Scientist: A phenylalanine sits on an edge strand of our target, an S24 family peptidase from Streptococcus salivarius, facing an antibody Fv.

The target sequence: MPVHDIAFKVVGDSLEPSFFDDEVMFVMKDSVLRTGDICIVRLKCQYHVMKVSQNKDNGDILLNSLNSSKVPNTLSEKDDFTIFGKVVFM

The starting Fv: VH: EVQLVESGGVVVQPGGSLRLSCAASGFTFSTYVMSWVRQAPGKGLEWVSLIMTRRGRTYYADSVKGRFTISRDNSKNSLYLQMSSLRAEDTALYYCASIQFIISSSGFYLKEVWGKGTTVTVSS VL: DIQMTQSPSSLSASVGDRVTITCQASQVISSSLNWYQQKPGKAPKLLIYDADRLQTGVPSRFSGSGSGTDFTFTISSLQPEDIATYYCQQMNNYPYTFGPGTKVDIK

The two are predicted to dock like this:
Amino acid sequence: MPVHDIAFKVVGDSLEPSFFDDEVMFVMKDSVLRTGDICIVRLKCQYHVMKVSQNKDNGDILLNSLNSSKVPNTLSEKDDFTIFGKVVFM
Amino acid sequence: EVQLVESGGVVVQPGGSLRLSCAASGFTFSTYVMSWVRQAPGKGLEWVSLIMTRRGRTYYADSVKGRFTISRDNSKNSLYLQMSSLRAEDTALYYCASIQFIISSSGFYLKEVWGKGTTVTVSS
Amino acid sequence: DIQMTQSPSSLSASVGDRVTITCQASQVISSSLNWYQQKPGKAPKLLIYDADRLQTGVPSRFSGSGSGTDFTFTISSLQPEDIATYYCQQMNNYPYTFGPGTKVDIK
């Protein structure tokens, strides 16, 4: 599969402090996620910017919203979402 | 106002070379991905090439790879397409365009900007 | 490269008719599909992005659906100003290929 990255222009402050307004965020269409990665997911026709973490009690992979005011704040592997891509730092 | 203006389209002979230019205004050019899309007379749209915002990473349709070179000069708000080894099938209206992914609190959307195009005719 | 096909290649319909155009990708593109309208002598105009998202300022009679490889574009009530050629485009992988287009005319 060829490497495919997409440049996103960030608008607004809802992704601070990870990304500031007018920044360019690079996203790679890639299925491999690791703890600490930032990704974009699609859930119920909406997009969410999430950080990959691991549940300390049972080791399950969790996704936590970068915007704590946006629901859902947390997704697990059992939730019905698809990965759009992983944020990469170039 | 947001604007893209192409120039440089002319009649050229097969095997010839030509450089197209695109002048951008009314937006922050350096943060936009830029592309060329062409349309042969009476035919559909064909994606030609794209250049990224910072690193200048470039992508090409197979039909033009090795013959066309996309470039940008962010200090001049300008996009270029250097064409060589031109063929009759390269005859088309060439659009300068940006289809830019924007991300915000509500998710992402696309913002589009198109020029009016410049005509390249490859004819003997 | 991902090849895109569209059906039908052309159609004629009456004002007020429901019009349906389909687009098929040669491999899975998730929801990364756009629909454009192009009128003669004009640049294309984005109507729908990411399969089903309506672009700002586009009338609500336009809609899109689908995911994976099969996508549908619908005009719920055809208007005279909708005479145009409609293109799908995938943006899942470079090159961002277009479909061949569907010409829509009024009877």

How do they meet?

Colleague: Structures and binding effects alike come from computer models, not measurements. That phenylalanine is F8. CDR-H3 pairs with the backbone at K9 and V11 and lays VH F101, I103 and F108 against F8. CDR-H2 meets D5, while VL reaches H4, K29, R42 and Y47. Numbering is sequential along each chain, and residues without a VH or VL label belong to the target.

Scientist: Does VH Y32M with VH G107L weaken or strengthen the grip?

Colleague: It strengthens it, by prediction. VH Y32 rests against K9, whereas methionine finds no steady partner. VH 107 goes from grazing Y47 and K70 to grazing V11. Neither explains the gain directly, though VH S105 adds a side-chain hydrogen bond to S14. This mutant becomes the incumbent, our best so far.

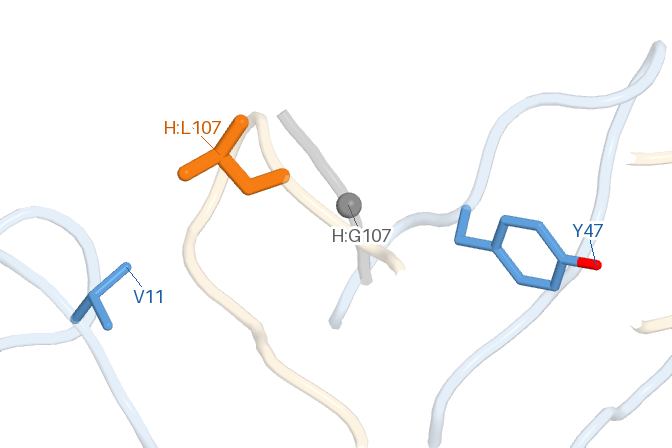
VH G107L near target V11 and Y47, with the old side chain gray, the new one orange and target residues blue. These views use one predicted model apiece and draw its polar contacts as dashes; a bond that most other predictions lack is treated as absent in the text.

Scientist: If we make VH L107G and VL R53N, does it lose grip?

Colleague: Yes, the modelled grip loosens. VL R53 hydrogen-bonds to the C45 backbone and lies against Y47; the shorter asparagine only brushes C45. Lost reach is a plausible cause, but VH 107 changes too, and VH S105 gives up its new bond to S14. The incumbent stays.

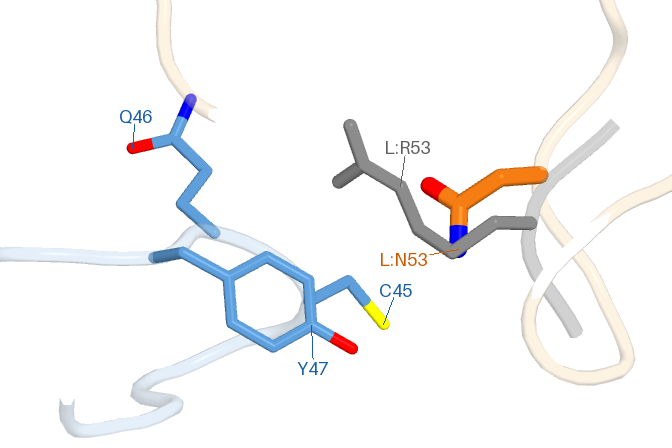
VL R53N beside target C45, Q46 and Y47.

Scientist: Characterise the effect of VH I103W plus VH F108W.

Colleague: Favourable: predicted binding improves. At VH 103, tryptophan keeps the backbone bonds to K9 and V11 and the contacts with F8, M25, I40 and V49, trading V10 for L15 and Y47. The larger ring probably fills this hydrophobic pocket better. VH W108 meets F8, Y47 and F84, just as phenylalanine does. Credit cannot be divided, and both substitutions join the incumbent.

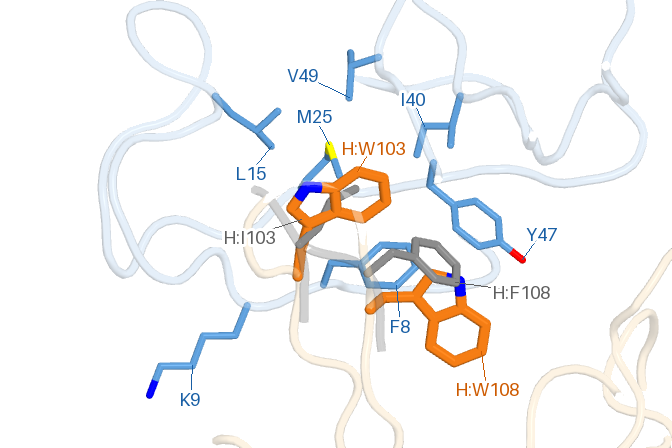
VH I103W and F108W among target F8, K9, L15, M25, I40, Y47 and V49.

Scientist: Is the hold weaker or stronger with VH F101R and VH W103I?

Colleague: Weaker, in the model. Arginine at VH 101 keeps the contacts with I6 and F8 and the backbone bond to K9, but brings a charge to a nonpolar patch. Isoleucine at VH 103 regains V10 and loses L15 and Y47. Either could be costly, and neither is kept.

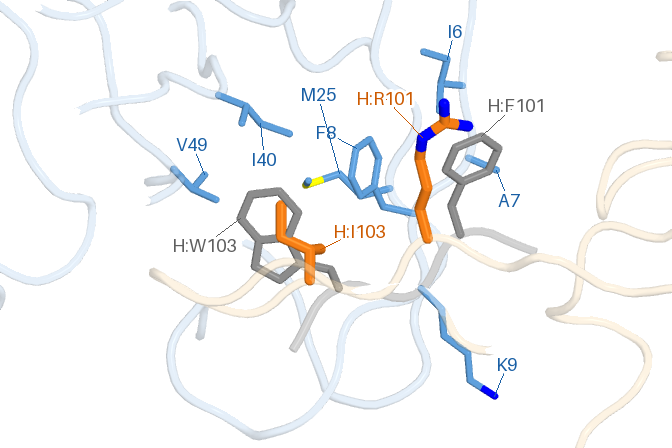
VH W103I and F101R with target I6, A7, F8, K9, M25, I40 and V49.

Scientist: Would VH L107G together with VL S32L loosen the grip?

Colleague: No, it is predicted to tighten. VL 32 exchanges a hydrogen bond to K29 for nonpolar contact with F84, plausibly extending the hydrophobic interface. VH L107 only skims C45, and glycine has no steady contact. Elsewhere, VH T31 picks up K9 and V24. Since VH L107G appears in both a losing and a winning mutant, its companion may matter more. Both substitutions carry forward.

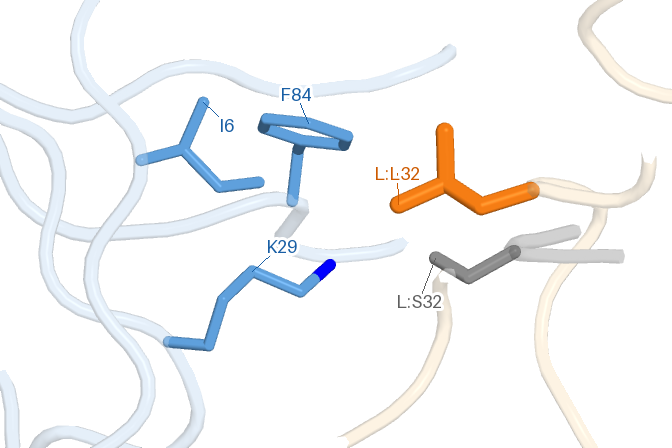
VL S32L near target I6, K29 and F84.

Scientist: What is the effect of VH I102Y and VL Y94K?

Colleague: Unfavourable: computed binding suffers. Tyrosine at VH 102 touches K9 and V11, as isoleucine does. VL Y94, however, lies against H4 and hydrogen-bonds to the D5 backbone, while lysine merely grazes V3 and D5. VL Y96 also loses its bond to H4. I suspect the missing VL ring, and the incumbent stands.

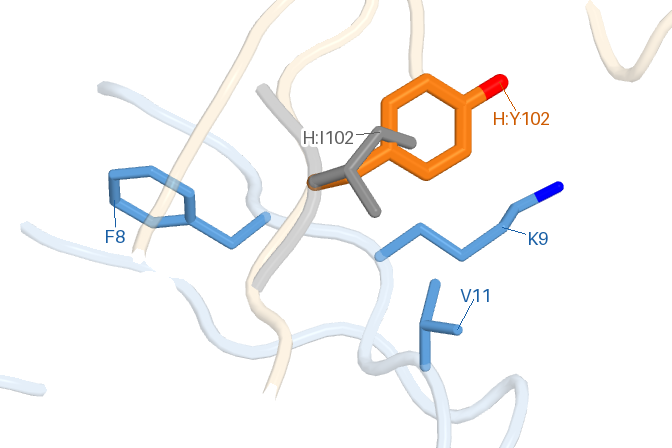
VH I102Y beside target F8, K9 and V11.

Scientist: Do VL L32Y and VL D50K weaken or strengthen binding?

Colleague: They weaken it greatly, according to the prediction. Tyrosine at VL 32 leaves F84 to lean on and hydrogen-bond with K29. VL D50 touches and hydrogen-bonds to Y47, whereas lysine has no steady partner. Reversing the charge near R42 may add repulsion. Both are discarded.

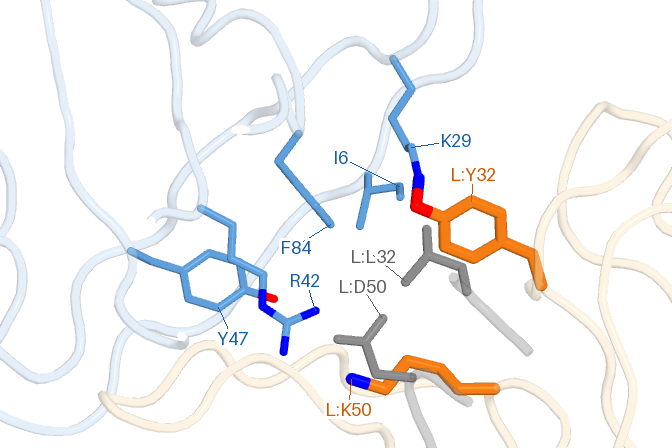
VL L32Y and D50K with target I6, K29, R42, Y47 and F84.

Scientist: With VH T31E and VH W108F, does the Fv lose grip?

Colleague: Yes, its expected grip loosens. VH T31 hydrogen-bonds to K9 and nestles against K9 and V24. Glutamate forfeits that and sits close to the likewise negative D22. Phenylalanine at VH 108 keeps F8 and Y47 and adds F84, so the glutamate looks the likelier cause. The incumbent is unchanged.

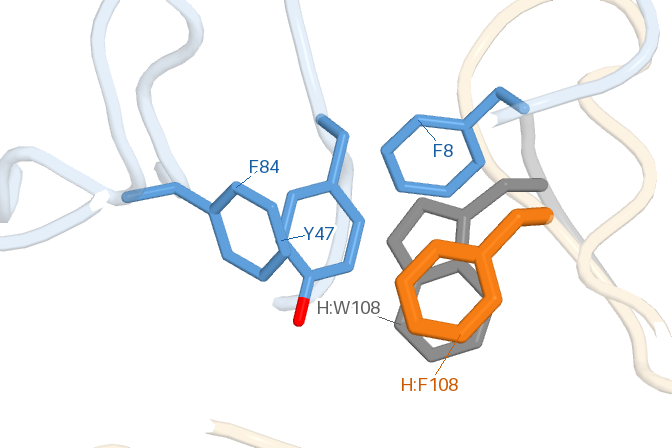
VH W108F against target F8, Y47 and F84.

Scientist: Characterise VH S104G combined with VL N92W.

Colleague: Unfavourable: modelled binding declines. VH 104 only brushes V11 and S14 either way, though glycine may make the loop floppier. Tryptophan at VL 92 moves that position's backbone hydrogen bond from H4 to K29 and rests against the lysine. VH M52 also loses A7 and F26, so the bulk may shift the whole Fv. Neither is retained.

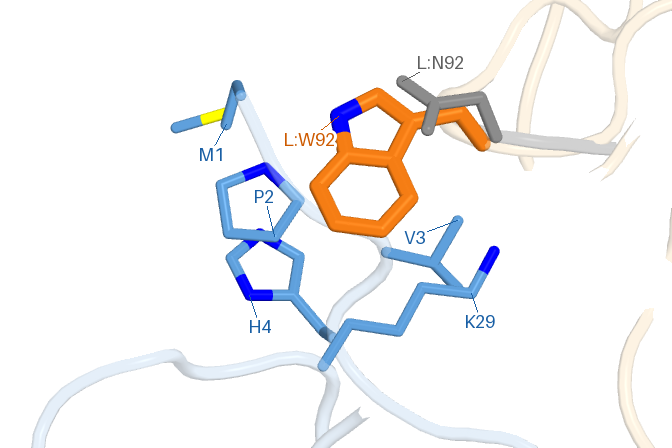
VL N92W near target M1, P2, V3, H4 and K29.

Scientist: Which way do VH F101Y and VL M91L move the grip?

Colleague: They weaken it, by prediction. Tyrosine preserves the VH 101 contacts with I6, F8 and the K9 backbone, and VL 91 hardly reaches H4 with either side chain. VH T31 loses K9, but the substituted residues' own contacts don't explain the result. We keep the incumbent.

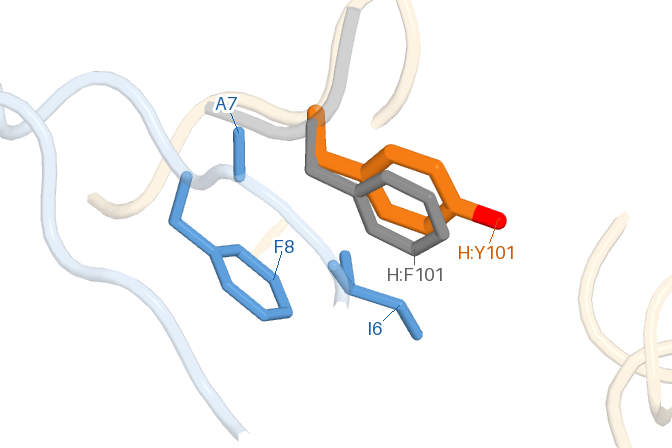
VH F101Y beside target I6, A7 and F8.

Scientist: If we pair VH F101R with VL N93S, does the hold slacken?

Colleague: Yes, the computed hold slackens. Arginine again keeps phenylalanine's partners. VL N93 only skims M1 and H4, and serine makes no steady contact, while neighbouring VL N92 and Y94 lose contacts with H4. Either a poorly accommodated charge or a disturbed CDR-L3 could be responsible, and both substitutions are dropped.

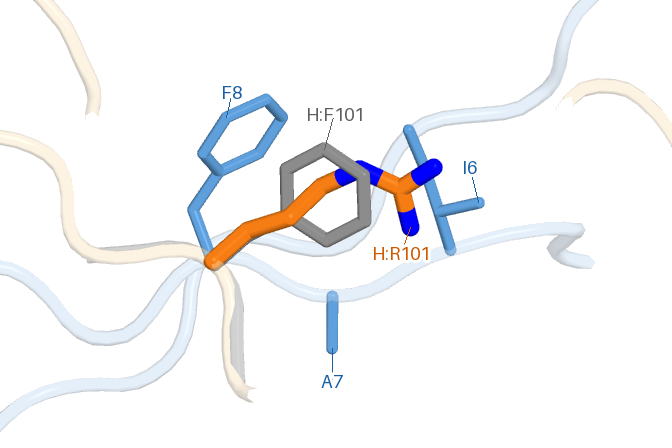
VH F101R beside target I6, A7 and F8.

Scientist: How do VL D50S and VL R53F affect binding?

Colleague: Unfavourably: predicted binding suffers. Serine at VL 50 just grazes Y47, without the aspartate's hydrogen bond. Phenylalanine at VL 53 removes a positive charge near R42, but also the bond to the C45 backbone. Those polar links seem worth more than any relief from repulsion. The incumbent remains.

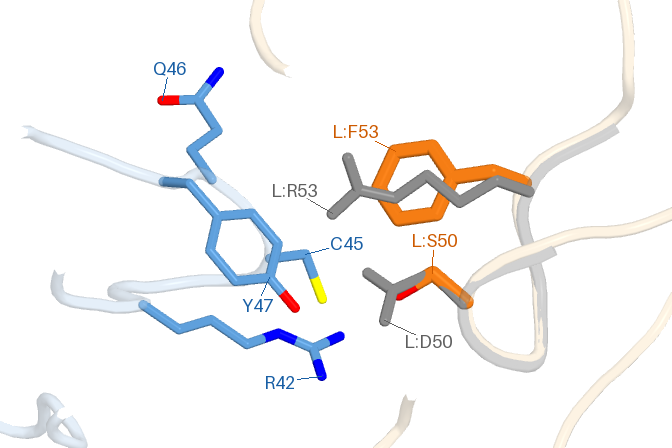
VL R53F and D50S near target R42, C45, Q46 and Y47.

Scientist: Does VH F101R with VH W108H weaken or strengthen the hold?

Colleague: It weakens the modelled hold sharply. Arginine keeps F8 and the K9 backbone bond, but this time loses I6. Histidine at VH 108 still meets F8 and Y47, with a smaller, more polar ring. Making both neighbours of F8 more polar probably undermines the hydrophobic core, despite a salt bridge gained between VL D52 and R42. Neither goes forward.

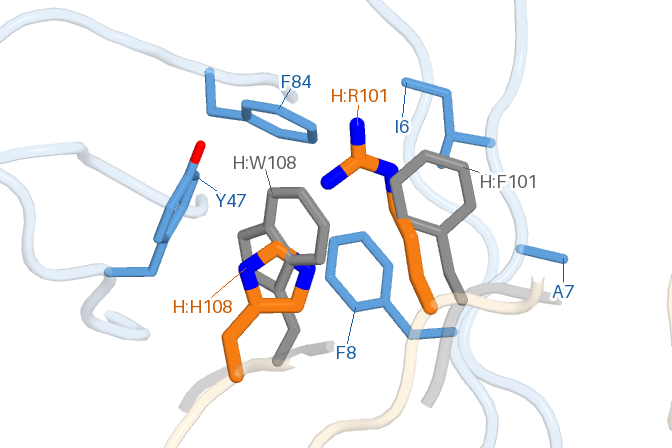
VH F101R and W108H with target I6, A7, F8, Y47 and F84.

Scientist: Would a mutant carrying VH I102T and VH S105R lose grip?

Colleague: No, its predicted grip stays about the same. Threonine at VH 102 keeps V11 but lets go of K9. VH 105 only brushes V11, S14 and K70, whether serine or arginine. Both side chains appear to have some latitude, but with no clear gain the incumbent stays.

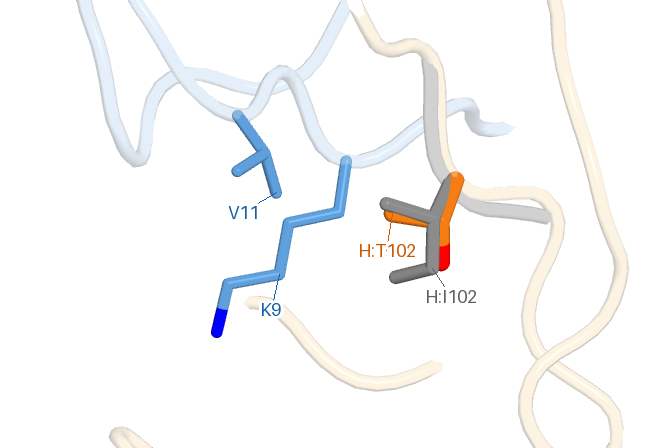
VH I102T beside target K9 and V11.

Scientist: Characterise the effect of VH R54K and VL Y94E.

Colleague: Unfavourable: expected binding falls. VH R54 lies against F26, a contact lysine fails to keep, perhaps for want of the flat guanidinium group. Glutamate at VL 94 loses both H4 and the bond to the D5 backbone. This echoes the lysine there: neither charge reproduces what tyrosine does. Both substitutions are rejected.

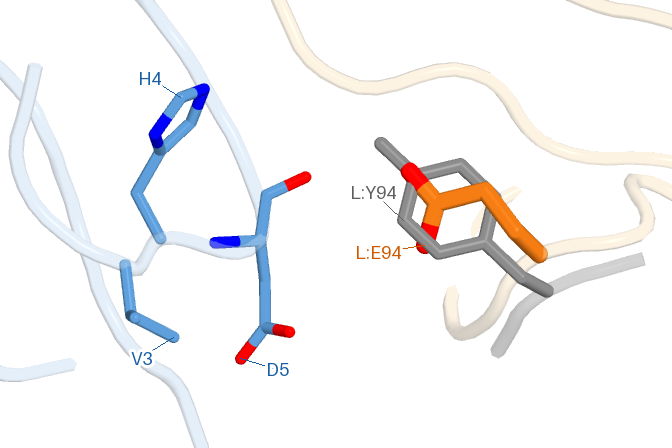
VL Y94E near target V3, H4 and D5.

Scientist: Which design comes out best overall?

Colleague: The incumbent, carrying VH Y32M, I103W and F108W plus VL S32L, with VH 107 back to glycine. It is predicted to bind far better than the start, through a confidently modelled interface.

Its sequence: VH: EVQLVESGGVVVQPGGSLRLSCAASGFTFSTMVMSWVRQAPGKGLEWVSLIMTRRGRTYYADSVKGRFTISRDNSKNSLYLQMSSLRAEDTALYYCASIQFIWSSSGWYLKEVWGKGTTVTVSS VL: DIQMTQSPSSLSASVGDRVTITCQASQVISSLLNWYQQKPGKAPKLLIYDADRLQTGVPSRFSGSGSGTDFTFTISSLQPEDIATYYCQQMNNYPYTFGPGTKVDIK

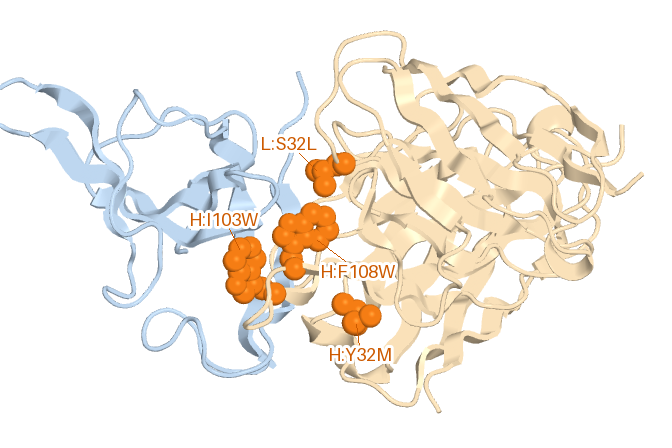
The whole final complex, with the target pale blue, the binder pale orange and side chains that differ from the start as orange spheres.

Scientist: What does this target want from a binder?

Colleague: The predictions favour a CDR-H3 that pairs with the backbone at K9 and V11 and surrounds F8 with large aromatics: phenylalanine at VH 101, tryptophan at VH 103 reaching L15, M25, I40, Y47 and V49, and tryptophan at VH 108. Leucine at VL 32 extends that nonpolar surface to F84.

Around this core, they favour threonine at VH 31 for K9, arginine at VH 54 for F26, aspartate at VL 50 for Y47, arginine at VL 53 for the C45 backbone, and tyrosine at VL 94 for H4 and D5. VH R57 and Y59 also hold D5, though neither is varied.

Because substitutions come in pairs, individual blame remains an inference. Still, the predictions argue against charged or more polar side chains beside F8, an acid near D22, lysine at VL 50, and either charge in place of the ring at VL 94.